Engineer: The binder covers a hydrophobic helix near the target's N-terminus, plus a patch where aromatic loop residues lie beside acidic strands. The target is a putative beta-lactamase-inhibitor-like PepSY-like domain-containing protein from Reichenbachiella.

Target: MNKHLALLIIGLLVAWSPTLAQDIPQNRVPSVIVNRFKQDFPKAYDIEWKVKNNQYNVEFETGIFTDHEIWYDTTGEIIRHEEEISHNELPSPVTAKLDRDFNGFRIDDAKRITTSSTVDYSVELNSFTQEWKIIFDKNGEISTQIAD

Starting 93-residue minibinder: MTAEEELAEVLEFLRALKKTAKANKMTFDEVLRLGRSKAGDEGAAYLFDILDEFIAAEGVRLSSLLDYFRSNPEEVISRLLRFIAEREARERR

The predicted pose of the binder on its target:
Amino acid sequence: MNKHLALLIIGLLVAWSPTLAQDIPQNRVPSVIVNRFKQDFPKAYDIEWKVKNNQYNVEFETGIFTDHEIWYDTTGEIIRHEEEISHNELPSPVTAKLDRDFNGFRIDDAKRITTSSTVDYSVELNSFTQEWKIIFDKNGEISTQIAD
Amino acid sequence: MTAEEELAEVLEFLRALKKTAKANKMTFDEVLRLGRSKAGDEGAAYLFDILDEFIAAEGVRLSSLLDYFRSNPEEVISRLLRFIAEREARERR
């Protein structure tokens, strides 16, 4: 089978992607952060580092199609971790709220957001006419709702 | 090519489509349609065909495909491998 042709077609699709102008190479990331990251996620792949507001951001993948985003402070402590989840991993109060208040919307993306003190859930919703990004706590209470 | 090698190729293809969708703020369905229109009838067209046929066989929507894989990855991967092997057997007849 023509693997090189398949990769060429994927490359044409990627040519429409934003450049990597915001990324920094790993050697510009403090070693305490890189060491913590590799210790926590030894099987991470597609790793991209950025610096923003004196915080280090890493985007990466694990397993099959699971995207992650982590923000580290300069000492290597995790400020925030966003992890893609299956829709089935949403807490029951969240799914109940979605069924009640957002009937007719499709879930396009679901993420778990973990900080040192909270676990919240980000859900991207799409209907024929509207798109929403909503952050729920584990009890289904909405803290953020933004038109997407 | 073996079914296992073809499975690896399909999974790599899905990863690339997902990455492209995210980078361009497009739905997975939009990226797949755009990619198929650009592929024409060349060799990569078979990867799109495998995905379309698998989606139909599993009774899932294209928009739910990534969630389907994520919800039970080992089982869905096994079903895809079996689907590819059965597809290859039909072609040999």

Analyst: Binder helix 1 reaches both regions, while helix 4 sits by target F65, E84 and H87. All structures and outcomes here are computed predictions, untested by experiment.

Engineer: What happens with R to I at position 15 and T to A at position 20, both in binder helix 1?

Analyst: This mutant is expected to reduce affinity. R15 forms salt bridges with target D46 and E61 and rests against Y45 and F65, while T20 meets target L13. The mutant cannot be placed reliably. Losing the charge pairs may matter, but neither change is isolated. The starting sequence remains the working design.

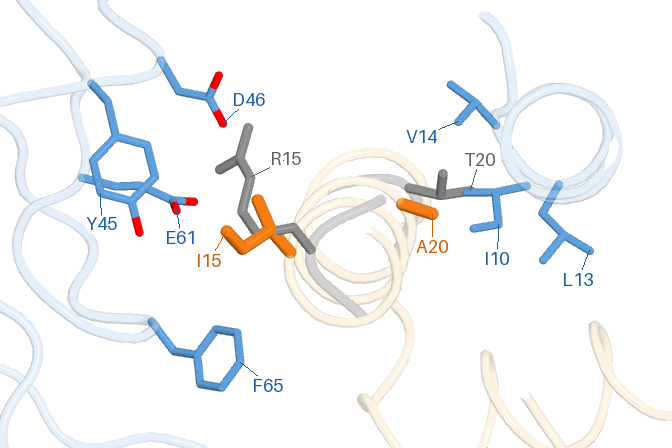
R to I at position 15 and T to A at position 20, old side chains gray and new orange, with target L13, Y45, D46, E61 and F65 in blue. Each close-up shows one of several predicted models, with close polar atoms joined by dashes; some don't hold up in repeat predictions, and the text doesn't count them.

Engineer: And R to T at position 15 with K to R at position 19?

Analyst: The pair is expected to reduce affinity sharply and is dropped. Both original residues form salt bridges with target D46, and no dependable binding mode emerges afterward. Position 19 keeps its charge, which evidently does not rescue the pair.

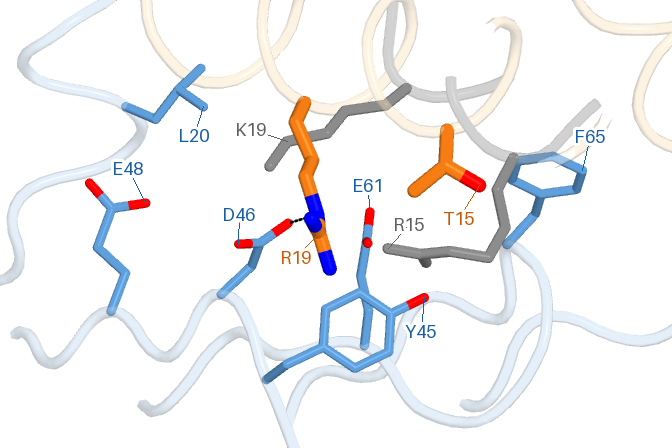
R to T at position 15 and K to R at position 19, with target Y45, D46, E48, E61 and F65.

Engineer: What about R to H at position 15 alone?

Analyst: That is expected to enhance affinity greatly, and it becomes the working design. Histidine gives up the salt bridges but hydrogen bonds to target E61 and lies against E61 and F65. A compact polar ring may suit this boundary between acidic and aromatic surface better than a long, flexible arginine.

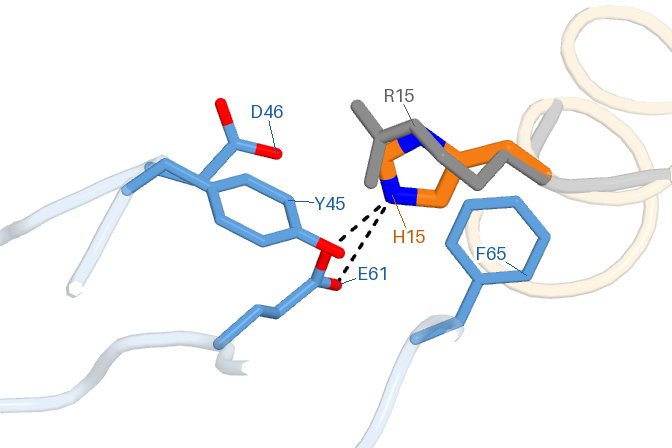
R to H at position 15, with target Y45, D46, E61 and F65.

Engineer: How does L to Q at position 11 fare?

Analyst: It is expected to reduce affinity severely, so leucine stays. In helix 1, L11 only grazes target F65, yet the mutant has no trustworthy placement. That faint contact does not explain so large an effect.

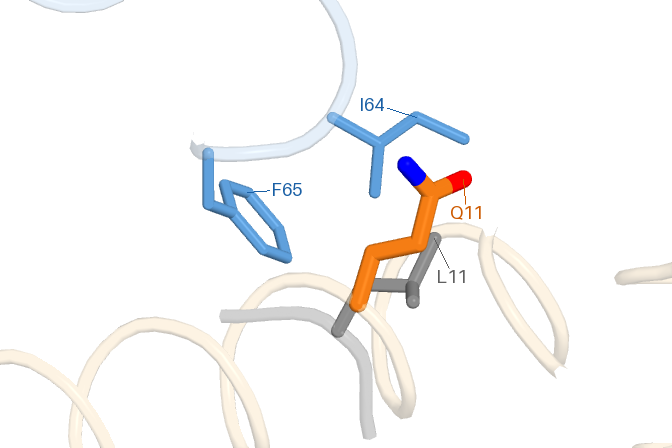
L to Q at position 11, with target I64 and F65.

Engineer: What of A to Y at position 16 with R to K at position 70?

Analyst: Predicted affinity is about the same, and neither is kept. A16 touches target I10; tyrosine also reaches L7 and hydrogen bonds to the backbones of L7 and G11. In helix 4, lysine retains contact with target I85 and S86 but loses arginine's salt bridge to E84. The binder shifts, and its T20 meets target V14. Gains and losses may cancel.

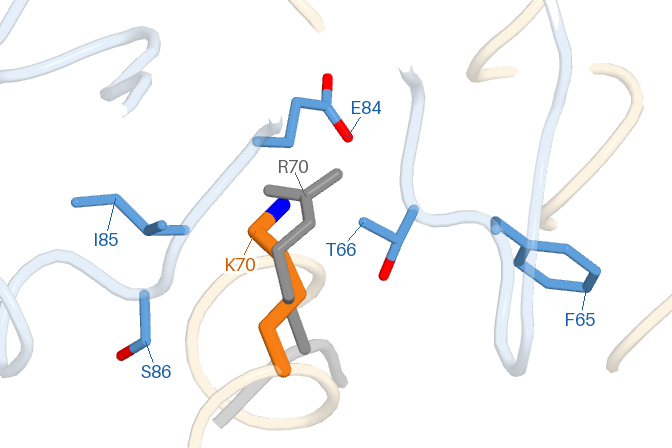
R to K at position 70, with target F65, E84, I85 and S86.

Engineer: And L to R at position 14 with H to L at position 15?

Analyst: Together they are expected to reduce affinity greatly, and the working design stands. Both original residues lean on target F65, and the mutant's placement is uncertain. Arginine would bring charge to that ring, and leucine cannot replace histidine's hydrogen bond to target E61. Either could be responsible.

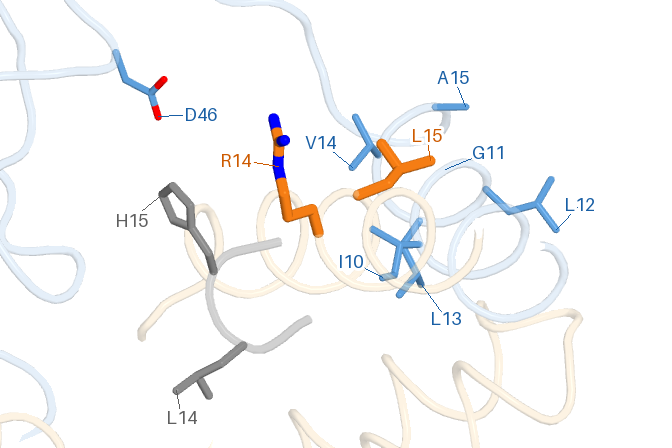
L to R at position 14 and H to L at position 15, overlaid on the earlier pose, with target I10, L13, V14 and D46.

Engineer: What does N to T at position 24 do?

Analyst: It is expected to leave affinity essentially unchanged and is not adopted. This helix 1 asparagine only brushes target W16, S17 and P18. Threonine makes no lasting contact, and binder A16 loses target I10. These contacts appear peripheral.

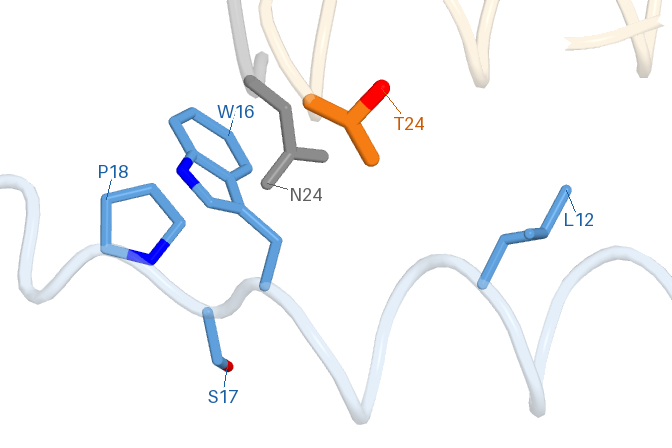
N to T at position 24, with target W16, S17 and P18.

Engineer: In binder helix 4, what about D to Y at position 67?

Analyst: This change is expected to enhance affinity and joins the working design. Aspartate hydrogen bonds to target S86 and the H87 backbone. Tyrosine bonds to both backbone and side chain of H87, and spreads against target S86, I107, D109 and A110. The binder shifts, bringing its K22 to target E59 and its G59 and V60 to target R106. The ring plausibly fills space that aspartate leaves open while preserving hydrogen bonding.

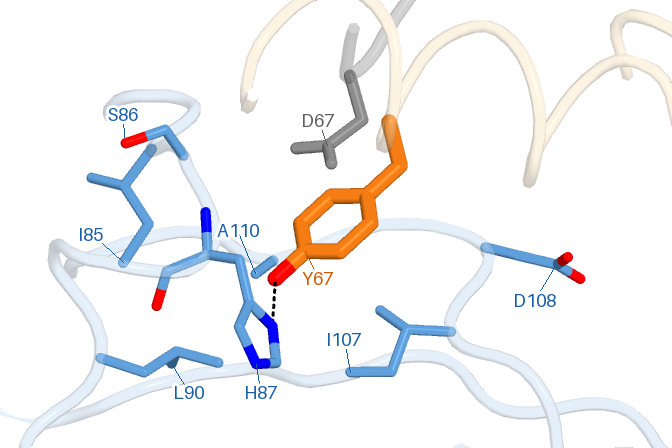
D to Y at position 67, with target S86, H87, I107 and A110.

Engineer: And Y to H at position 67?

Analyst: Histidine is expected to reduce affinity, so tyrosine stays. The smaller ring engages only target S86, with a hydrogen bond. The binder moves, losing those contacts with target E59 and R106 despite new ones with F65. Tyrosine's reach seems to matter more than simply having a ring.

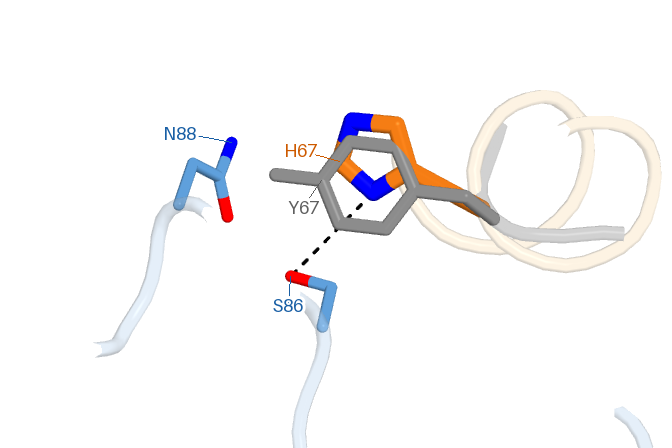
Y to H at position 67, with the old binder overlaid on the new pose beside target S86 and N88.

Engineer: What follows from E to L at position 9 and D to I at position 41?

Analyst: Expected affinity holds roughly steady, and both are left behind. Position 9, in helix 1, trades target K3 for L7, while loop position 41 goes from no stable contact to skimming target L5. Contacts appear with target W16 and I9, and one with F128 disappears. Extra hydrophobic contact along this target helix brings no evident net benefit.

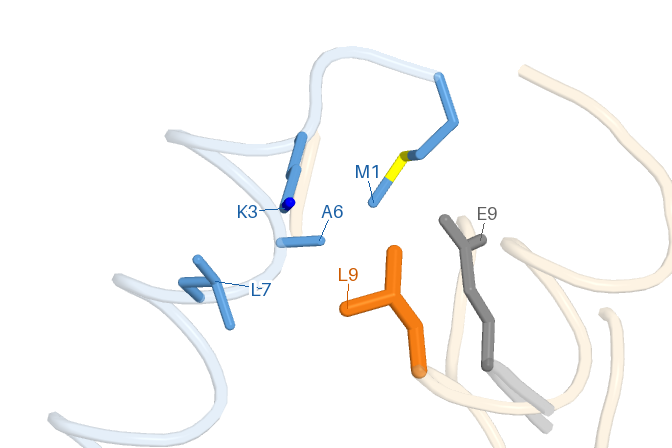
E to L at position 9, with target M1, K3, A6 and L7.

Engineer: How about L to F at position 32 with I to P at position 77?

Analyst: This mutant is expected to enhance affinity, and both changes carry forward. Position 32, in helix 2, has no consistent target contact before or after. Position 77, in helix 5, gains only a glancing one with target I64. Elsewhere, binder L14 meets target F65, and H15 and K19 engage target D46, while binder K18, V60 and R61 each lose an interaction. The helices may settle differently, but direct contacts do not explain the gain, and neither change can take sole credit.

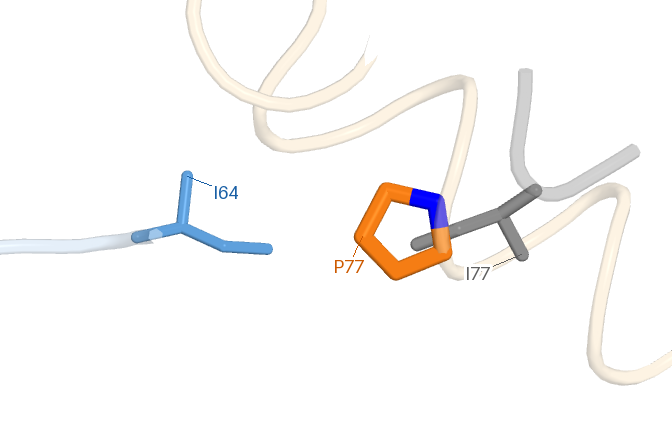
I to P at position 77, with target I64.

Engineer: And E to A at position 12?

Analyst: Little difference in affinity is expected, so glutamate remains. Neither side chain at this helix 1 site holds on to the target. Binder K19 loses target D46 at no apparent cost.

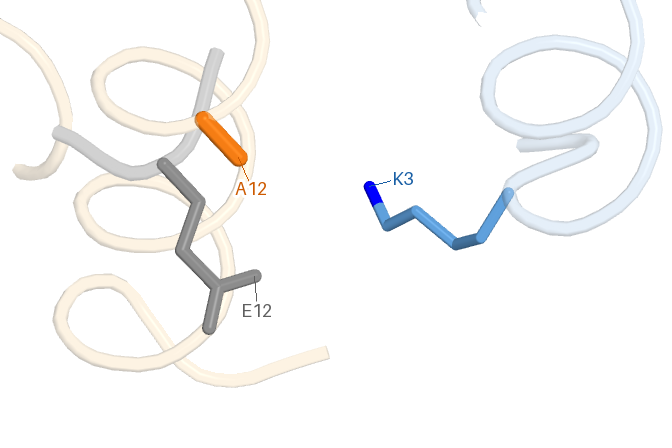
E to A at position 12, with target K3.

Engineer: What about A to M at position 16?

Analyst: Predicted affinity stays about level, and alanine is retained. Methionine loses alanine's contact with target I10, and the binder shifts, losing its K19 contact with target D46 and its N24 hydrogen bond to target S17. The site seems to tolerate bulk without rewarding it.

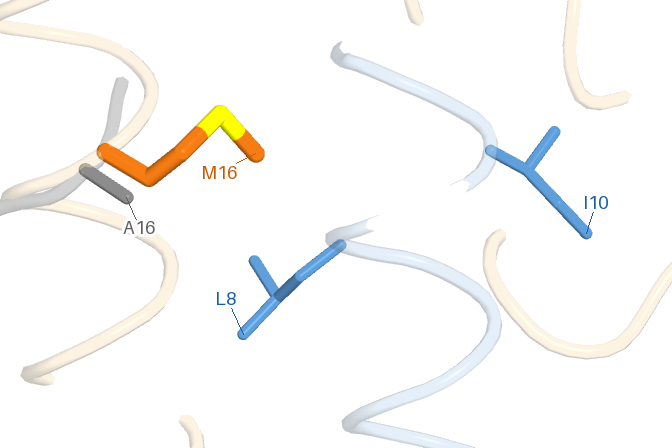
A to M at position 16, with target L8 and I10.

Engineer: How does V to D at position 60, in a binder loop, turn out?

Analyst: It is expected to reduce affinity and is set aside. Valine lightly touches target R106, whereas aspartate forms a salt bridge with it. Binder R61 also pairs with target D108, but hydrogen bonds from the binder's G59 backbone to R106 and from its S63 to D108 vanish. The new charge pairs may not repay those losses and the cost of shedding water.

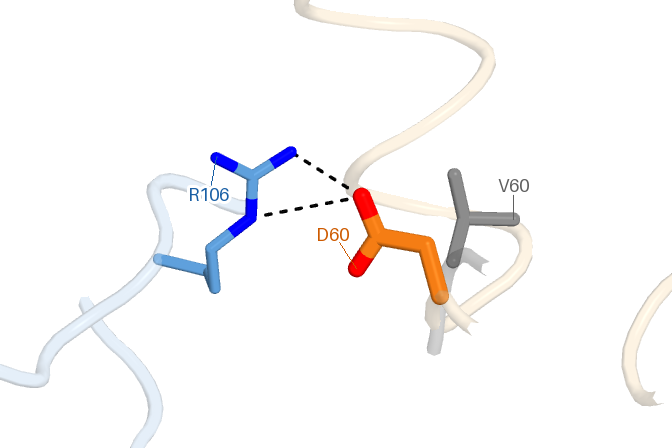
V to D at position 60, with target R106.

Engineer: And F to D at position 69?

Analyst: That is expected to reduce affinity steeply, so phenylalanine stays. From helix 4, F69 nestles against target I64 and F65, and the mutant yields no reliable complex. A small charged side chain is probably a poor cover for that hydrophobic loop.

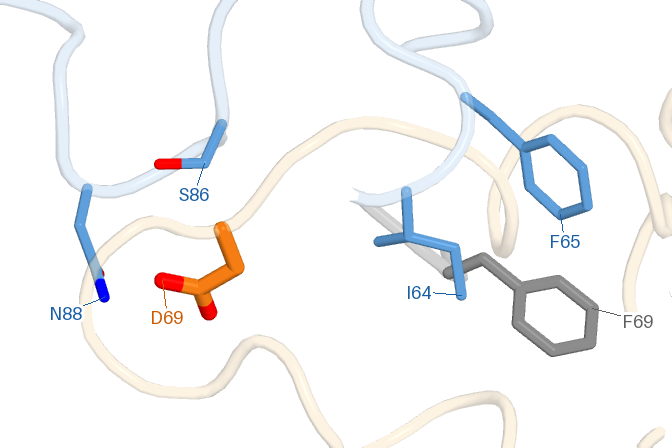
F to D at position 69, overlaid on the earlier pose, with target I64, F65, S86 and N88.

Engineer: Which design comes out best overall?

Analyst: The one combining R to H at position 15, L to F at position 32, D to Y at position 67 and I to P at position 77. Together these are expected to enhance affinity greatly over the start, and the interface is predicted with confidence.

Final design: MTAEEELAEVLEFLHALKKTAKANKMTFDEVFRLGRSKAGDEGAAYLFDILDEFIAAEGVRLSSLLYYFRSNPEEVPSRLLRFIAEREARERR

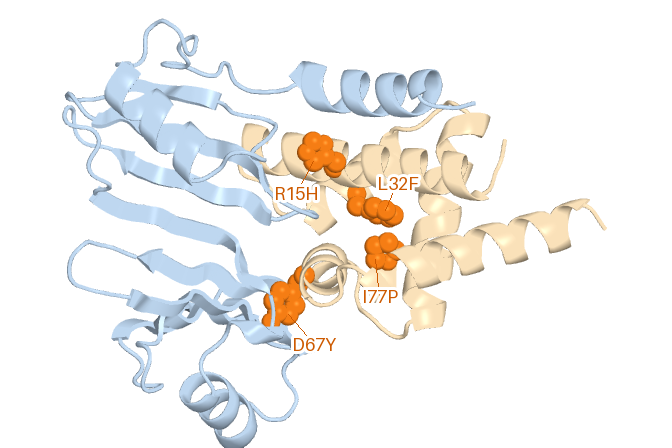
The final complex, target pale blue and binder pale orange, with side chains that differ from the start as orange spheres.

Engineer: So what does this target want from a binder?

Analyst: The predictions favor hydrophobic cover for the target's I64 and F65 loop, supplied by binder L14, L66 and F69, with L11 preserved nearby. They favor histidine at position 15, hydrogen bonding to target D46 and E61, and tyrosine at 67, spanning target H87 and I107 to A110. Binder K18, K22 and R70 provide positive partners for target D67, E84 and D109, though no mutant isolates their value. Binder F32 and P77 are supported only as a pair.

The predictions argue against charged or polar replacements for the hydrophobic residues around target F65, and against aspartate at binder position 60, despite its salt bridge. They show little reward for adding bulk along the target's N-terminal helix.